User: Which surface of the target, a plasmid stabilization protein from Cytophagales, does this nanobody cover?

Target: MQVYITPRAERNFDSIVDDIKQKWGQKTAKEFIQKVDEIFKLLKNYPLMGQVENNDIRGFQLSRQTRILYRIRDNKIIVLSFFDVRQDPKKKLG

Starting nanobody: EVQLVESGGGLVQPGGSLTLSCAASGFTFSRYQMAWYRQAPGKKRELVAGIIKAGMKDYMDSVKGRFTISRDNAKNSVYLQMNSLRAEDTAVYYCARAKGIGIYGEEDYDSWGQGTLVTVSS

Predicted structure:
Amino acid sequence: MQVYITPRAERNFDSIVDDIKQKWGQKTAKEFIQKVDEIFKLLKNYPLMGQVENNDIRGFQLSRQTRILYRIRDNKIIVLSFFDVRQDPKKKLG
Amino acid sequence: EVQLVESGGGLVQPGGSLTLSCAASGFTFSRYQMAWYRQAPGKKRELVAGIIKAGMKDYMDSVKGRFTISRDNAKNSVYLQMNSLRAEDTAVYYCARAKGIGIYGEEDYDSWGQGTLVTVSS
């Protein structure tokens, strides 16, 4: 099963990487990229491993700070967003 | 059709410099992570430098401080500036496009150029 990343998720990913690099350095940013890549490879084999969040949207907790939201549609994994608690002030409400 | 065309290789003396270029076509270049790999005779192909679309760069340890990867999205090009070249840098250098967000394994790349030879010899 293939993993596809929406334009919103790409912008989320890029923004998180830039923020990590700026605040905690390139080594931490590299570790984040490697972790996301590992999770995407795992999702290919275990697409149902994320918790059902709402209807056909699933969430996977990448770290204490970052959650991936995705949907399974037409035998594809569609990554909808990355949600990072350090970047979203509304996260403290949910 | 995805195409990656390397140029700028050649013969150079130790301590010299070269700039490699990779012209990309057939895809939306700015959406992809890119890398330079190299392969010396009798050795495995190894990652030299990678650059993600957001601009973060990483290098193998032996080239840090000597090599710089960069990209120009307006020209659909990725570059490798190689300074302080050593005999052990002799290899065919390949431009590669990542198929996803991973950049650290050879399996993360789905498109490769034909390579450009760099020879460092006195």

Advisor: It covers a largely helical face, where the target's hydrophobic Phe13, Ile33, Val36 and Phe40 lie among charged residues, including Asp14, Lys30, Asp37 and Lys41. Numbering is sequential along each chain. All complexes here are modeled, so structures and binding outcomes are predictions, not measurements. Each candidate makes substitutions in the template, the best nanobody so far.

User: Would asparagine in place of Lys57, aspartate in place of Ile101 and arginine in place of Asp108 be worth keeping?

Advisor: No, predicted binding declines. In the template, CDR3's Ile101 rests against target Phe13, Val36 and Phe40. Burying a charge there is probably costly, though no reliable pose emerges to confirm it.

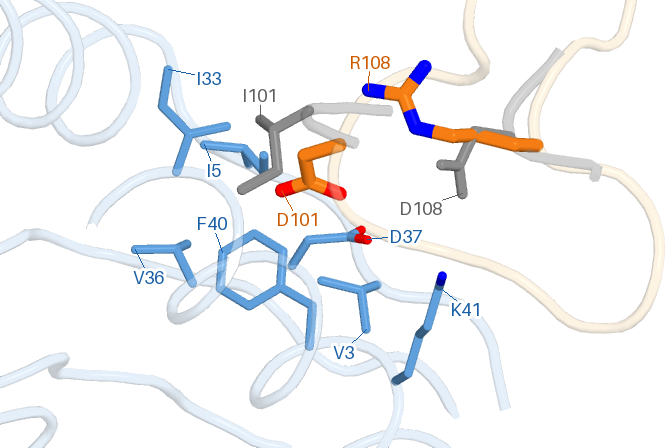
Aspartate 101 and arginine 108 overlaid on the template near target Phe40 and Lys41, with old side chains gray, new ones orange and target residues blue. Throughout, dashed lines are the polar contacts of just the one model drawn; the discussion ignores those that don't recur across predictions.

User: Can tyrosine in place of Ala54, with histidine in place of Lys57, out-bind the template?

Advisor: No, it is predicted to fall short. CDR2's small Ala54 sits against target Asp14, where tyrosine may be crowded, but the candidate's placement is uncertain.

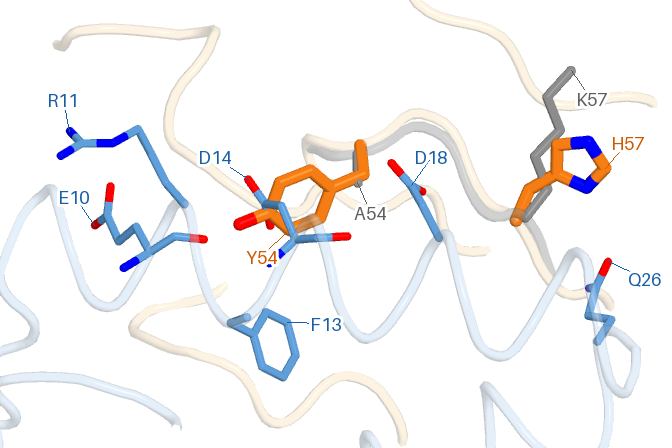
Tyrosine 54 and histidine 57 overlaid on the template near target Asp14 and Gln26.

User: Do leucine in place of Lys57 and glutamate in place of Tyr104 reduce affinity?

Advisor: No, predicted affinity increases, making this the template. Position 57's backbone hydrogen bond moves from target Gln26 to Lys30, and binder Ala54 gains one to target Lys21. Glu104 only grazes target Gln34, giving up tyrosine's packing, so the benefit may come from CDR2 resettling.

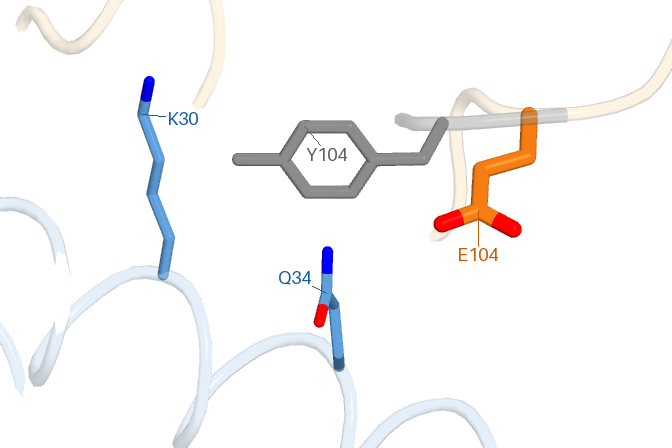
Glutamate in place of Tyr104, beside target Lys30 and Gln34.

User: What's the verdict on proline in place of Ile101 and serine in place of Gly102?

Advisor: Unfavourable, with much weaker predicted binding and no dependable pose. Proline probably sacrifices isoleucine's hydrophobic contacts, and both substitutions restrict the loop's backbone.

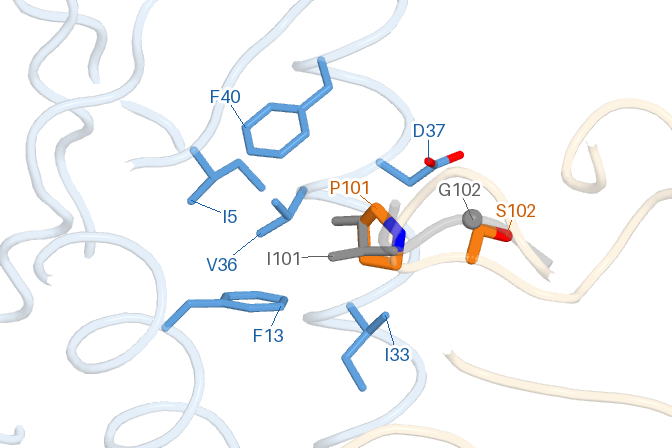
Proline 101 and serine 102 near target Phe13, Asp37 and Phe40.

User: Are tyrosine in place of Glu104 and arginine in place of Gly105 worth adopting?

Advisor: No, modeled binding declines. Tyrosine meets target Gln34 more fully, but arginine lies against target Lys41, where glycine has no lasting contact. Their like charges may repel.

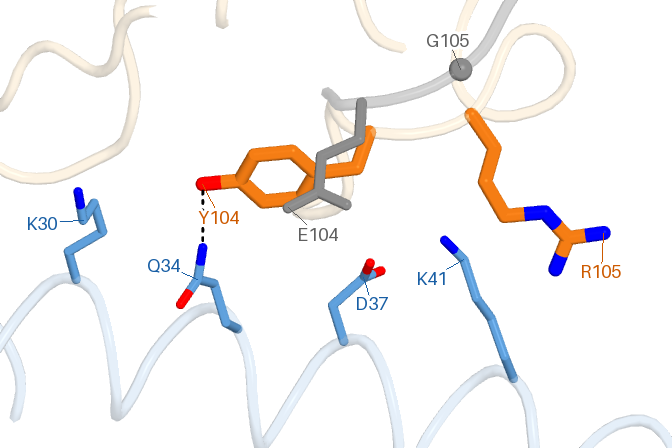
Tyrosine 104 and arginine 105 near target Gln34 and Lys41.

User: Can tyrosines in place of Arg31 and Asp108 beat the template?

Advisor: No, they are predicted to fall far short. Losing the salt bridge from CDR1's Arg31 to target Glu10 may outweigh relieving repulsion between binder Asp108 and target Asp37. The new contacts are unresolved.

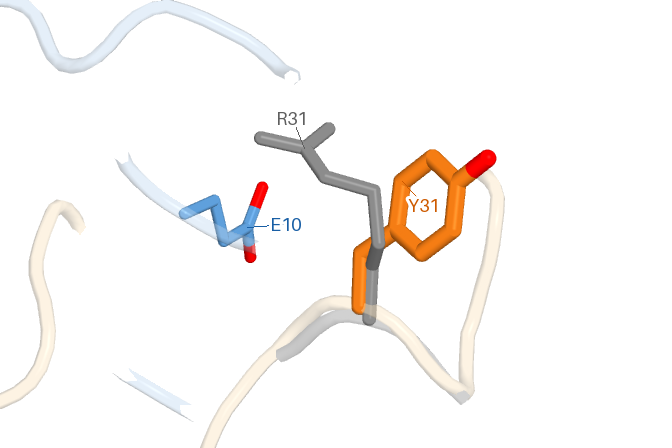
Tyrosine in place of Arg31, overlaid on the template near target Glu10.

User: Do lysine in place of Arg31 and leucine in place of Gly102 reduce affinity?

Advisor: Yes, computed affinity drops sharply. Lysine might bridge to target Glu10 less well, or leucine might not fit this loop; without a trustworthy pose, the cause stays open.

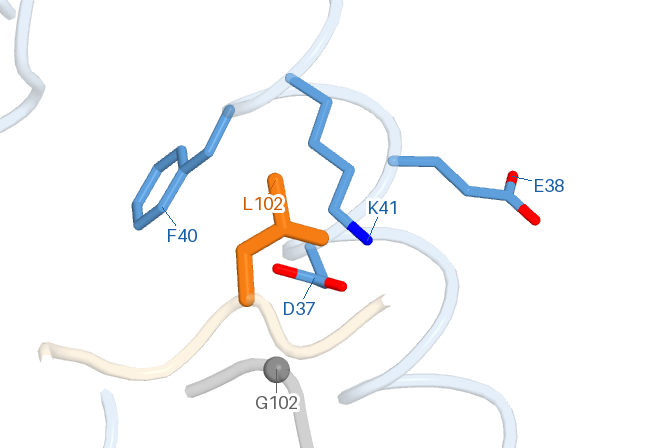
Leucine 102 overlaid on the template near target Asp37 and Phe40.

User: What's the verdict on leucine in place of Gly102, tyrosine in place of Glu104 and arginine in place of Gly105?

Advisor: Favourable: predicted binding improves, and this becomes the template. Where glycine only brushes target Asp37, Leu102 nestles against Val36, Asp37 and Phe40. Tyr104 covers target Ile33, Gln34 and Asp37, and Arg105 forms a salt bridge with that aspartate. The same tyrosine and arginine lose without leucine, while leucine loses alongside Lys31, so the benefit seems to depend on the combination.

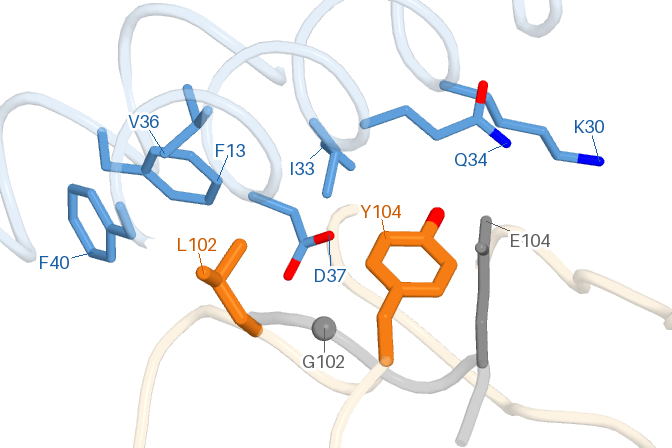
Leucine 102 and tyrosine 104 near target Ile33, Val36 and Phe40.

User: Would isoleucine in place of Met56 and phenylalanine in place of Ile101 be worth keeping?

Advisor: No, predicted binding declines steeply. The template's Ile101 now fits among target Ile5, Glu10, Phe13, Phe40 and Phe82. A ring may be too bulky there, though the candidate cannot be placed reliably.

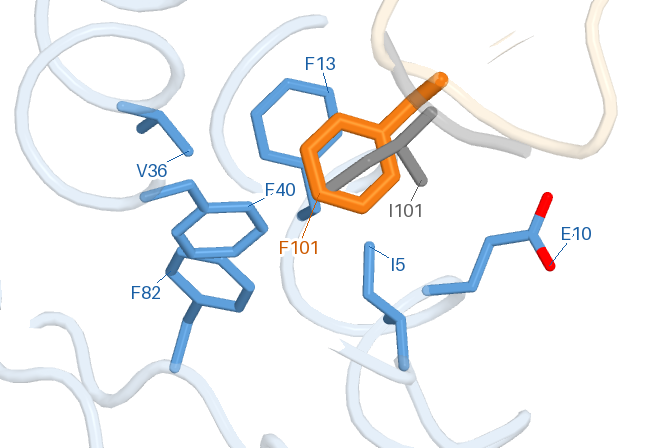
Phenylalanine 101 near target Phe13, Phe40 and Phe82.

User: Can threonine in place of Met56, with tyrosines in place of Leu102 and Arg105, out-bind the template?

Advisor: No, it falls far short in the predictions, with no settled pose. It removes the charge paired with target Asp37 and alters two hydrophobic contacts; any of these could matter.

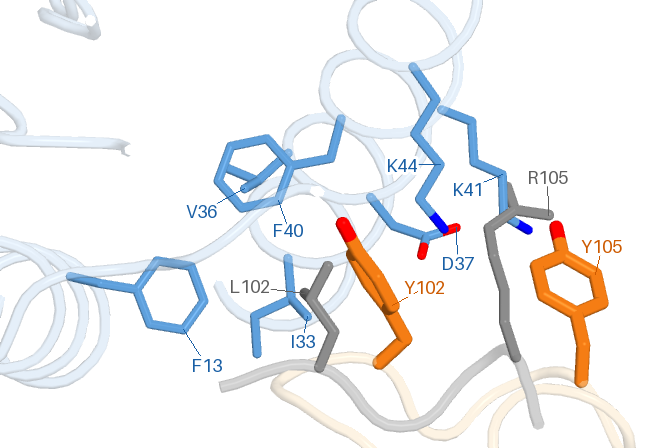
Tyrosines 102 and 105 near target Asp37, Phe40 and Lys41.

User: Do arginine in place of Ile101 and lysine in place of Tyr104 lower affinity?

Advisor: Yes, expected affinity falls greatly. The geometry is uncertain, but both put charges where the template covers hydrophobic target residues, probably a poor trade.

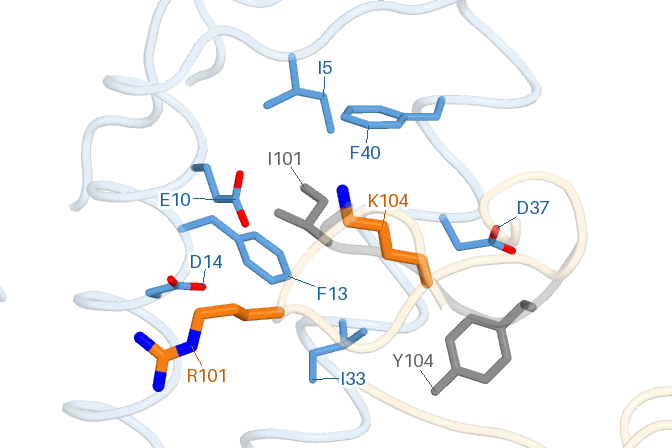
Arginine 101 and lysine 104 overlaid on the template near target Phe13 and Ile33.

User: How do threonine in place of Leu57, tyrosine in place of Ile101 and aspartate in place of Arg105 fare?

Advisor: Unfavourably, with much weaker modeled binding. Tyrosine may overfill isoleucine's niche, and aspartate may repel target Asp37, though no convincing pose shows either.

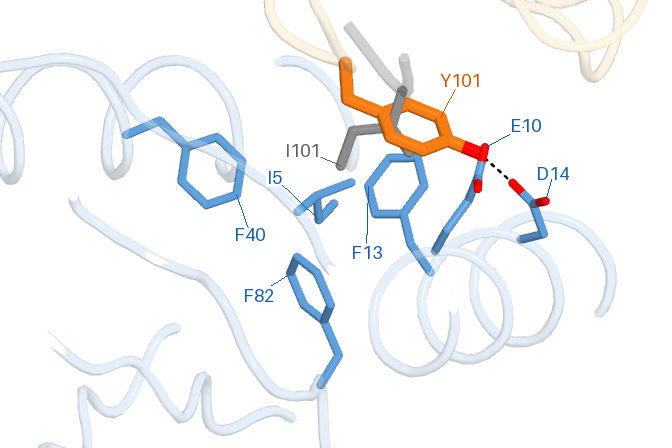
Tyrosine 101 near target Ile5, Phe13 and Phe82.

User: Are phenylalanines in place of Leu102 and Arg105 worth adopting?

Advisor: No, predicted binding declines. Phe102 additionally reaches target Ile5, but binder Ile101 loses contact with target Phe40. Phe105 lies against target Asp37 and Lys41 without arginine's salt bridge. The added bulk apparently cannot repay those losses.

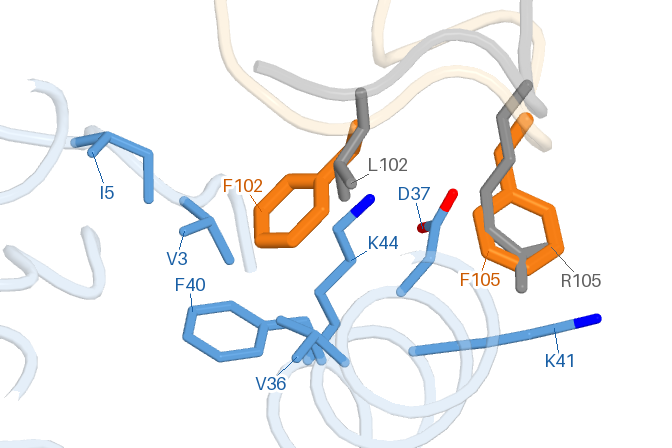
Phenylalanines 102 and 105 near target Ile5, Asp37 and Phe40.

User: Can tryptophan in place of Leu57, with glutamate in place of Tyr104, beat the template?

Advisor: No, it is predicted to fall far short, and its contacts are unclear. Glu104 appears in an earlier improvement, so either tryptophan fits badly or tyrosine matters more now that it covers target Ile33 and Asp37.

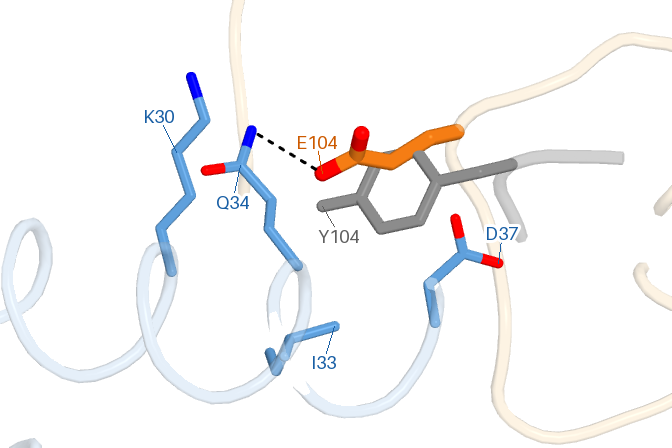
Glutamate 104 near target Ile33, Gln34 and Asp37.

User: Do valine in place of Met56 and threonine in place of Leu57 reduce affinity?

Advisor: No, predicted affinity rises greatly, and both enter the template. Val56 keeps methionine's contacts with target Lys21, Ala29 and Lys30 while trading Gln26 for Ile33. Thr57 loses the backbone hydrogen bond, but binder Ile52 now meets target Ile33, and binder Asp58 forms a salt bridge with target Lys30. Shorter side chains may let CDR2 sit closer.

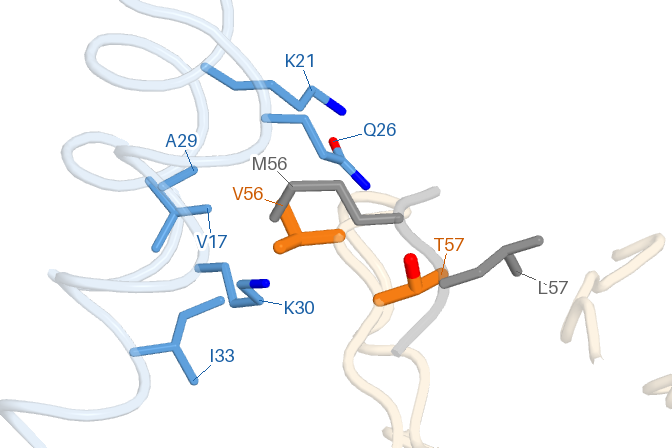
Valine 56 and threonine 57 near target Lys21, Lys30 and Ile33.

User: What's the verdict on phenylalanine in place of Ala54, with tyrosines in place of Gly55 and Arg105?

Advisor: Unfavourable, with far weaker computed binding. Phe54 adds contacts with target Asp14 and Asp18, while Tyr55, like glycine, hardly engages. The salt bridge to target Asp37 disappears, and binder Leu102 slips off target Val36, which plausibly outweighs any gain.

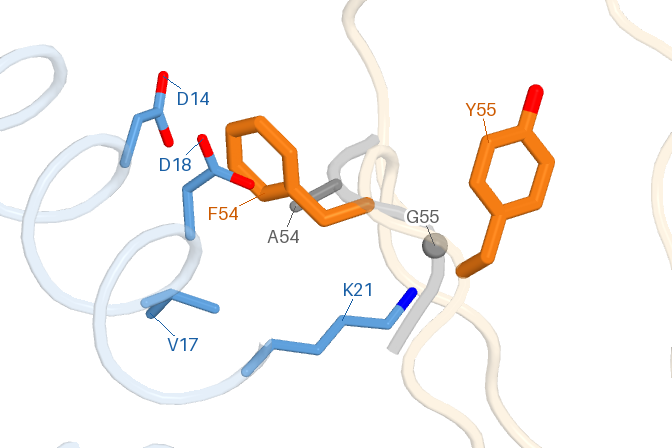
Phenylalanine 54 and tyrosine 55 near target Asp14, Asp18 and Lys21.

User: Would leucine in place of Tyr104 and aspartate in place of Arg105 be worth keeping?

Advisor: No, predicted binding declines sharply, leaving no credible pose. Leucine likely covers less of the helix, and aspartate could turn attraction to target Asp37 into repulsion.

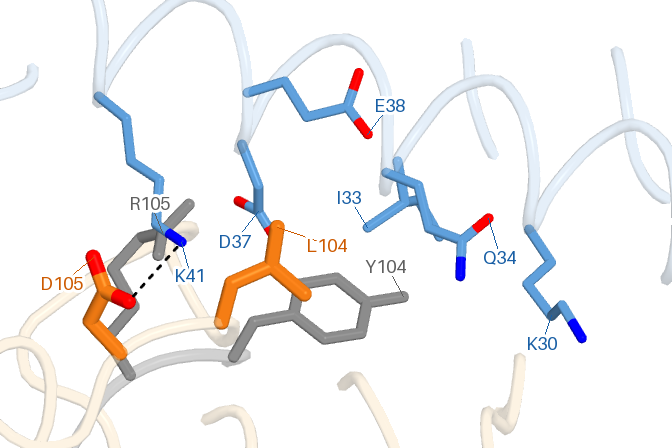
Leucine 104 and aspartate 105 near target Gln34, Asp37 and Lys41.

User: Which design ranks highest overall?

Advisor: The template carrying Val56, Thr57, Leu102 and Arg105, with Tyr104 restored. It is predicted to bind far better than the start, with moderate confidence in its interface.

Sequence: EVQLVESGGGLVQPGGSLTLSCAASGFTFSRYQMAWYRQAPGKKRELVAGIIKAGVTDYMDSVKGRFTISRDNAKNSVYLQMNSLRAEDTAVYYCARAKGILIYREEDYDSWGQGTLVTVSS

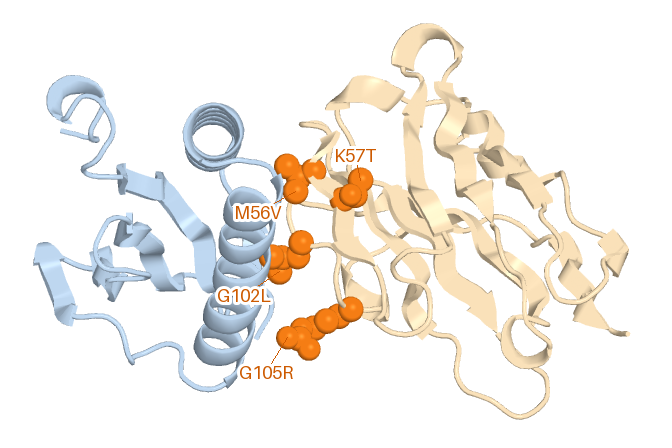
The whole complex, with target pale blue, binder pale orange and side chains differing from the start as orange spheres.

User: What does this target want from a binder?

Advisor: In CDR3, the predictions favor aliphatic Ile101 and Leu102 on the hydrophobic patch around target Phe40, together with aromatic Tyr104 over target Ile33 and Gln34, and positive Arg105 beside target Asp37. In CDR2, they favor compact residues at 54 through 57, with Lys53 pairing with target Glu10 and Asp14, and Asp58 with target Lys30.

They disfavor charge, proline or rings at binder position 101, rings at 54, 102 or 105, and aspartate at 105. These substitutions all come in combinations, so their individual costs remain inferences.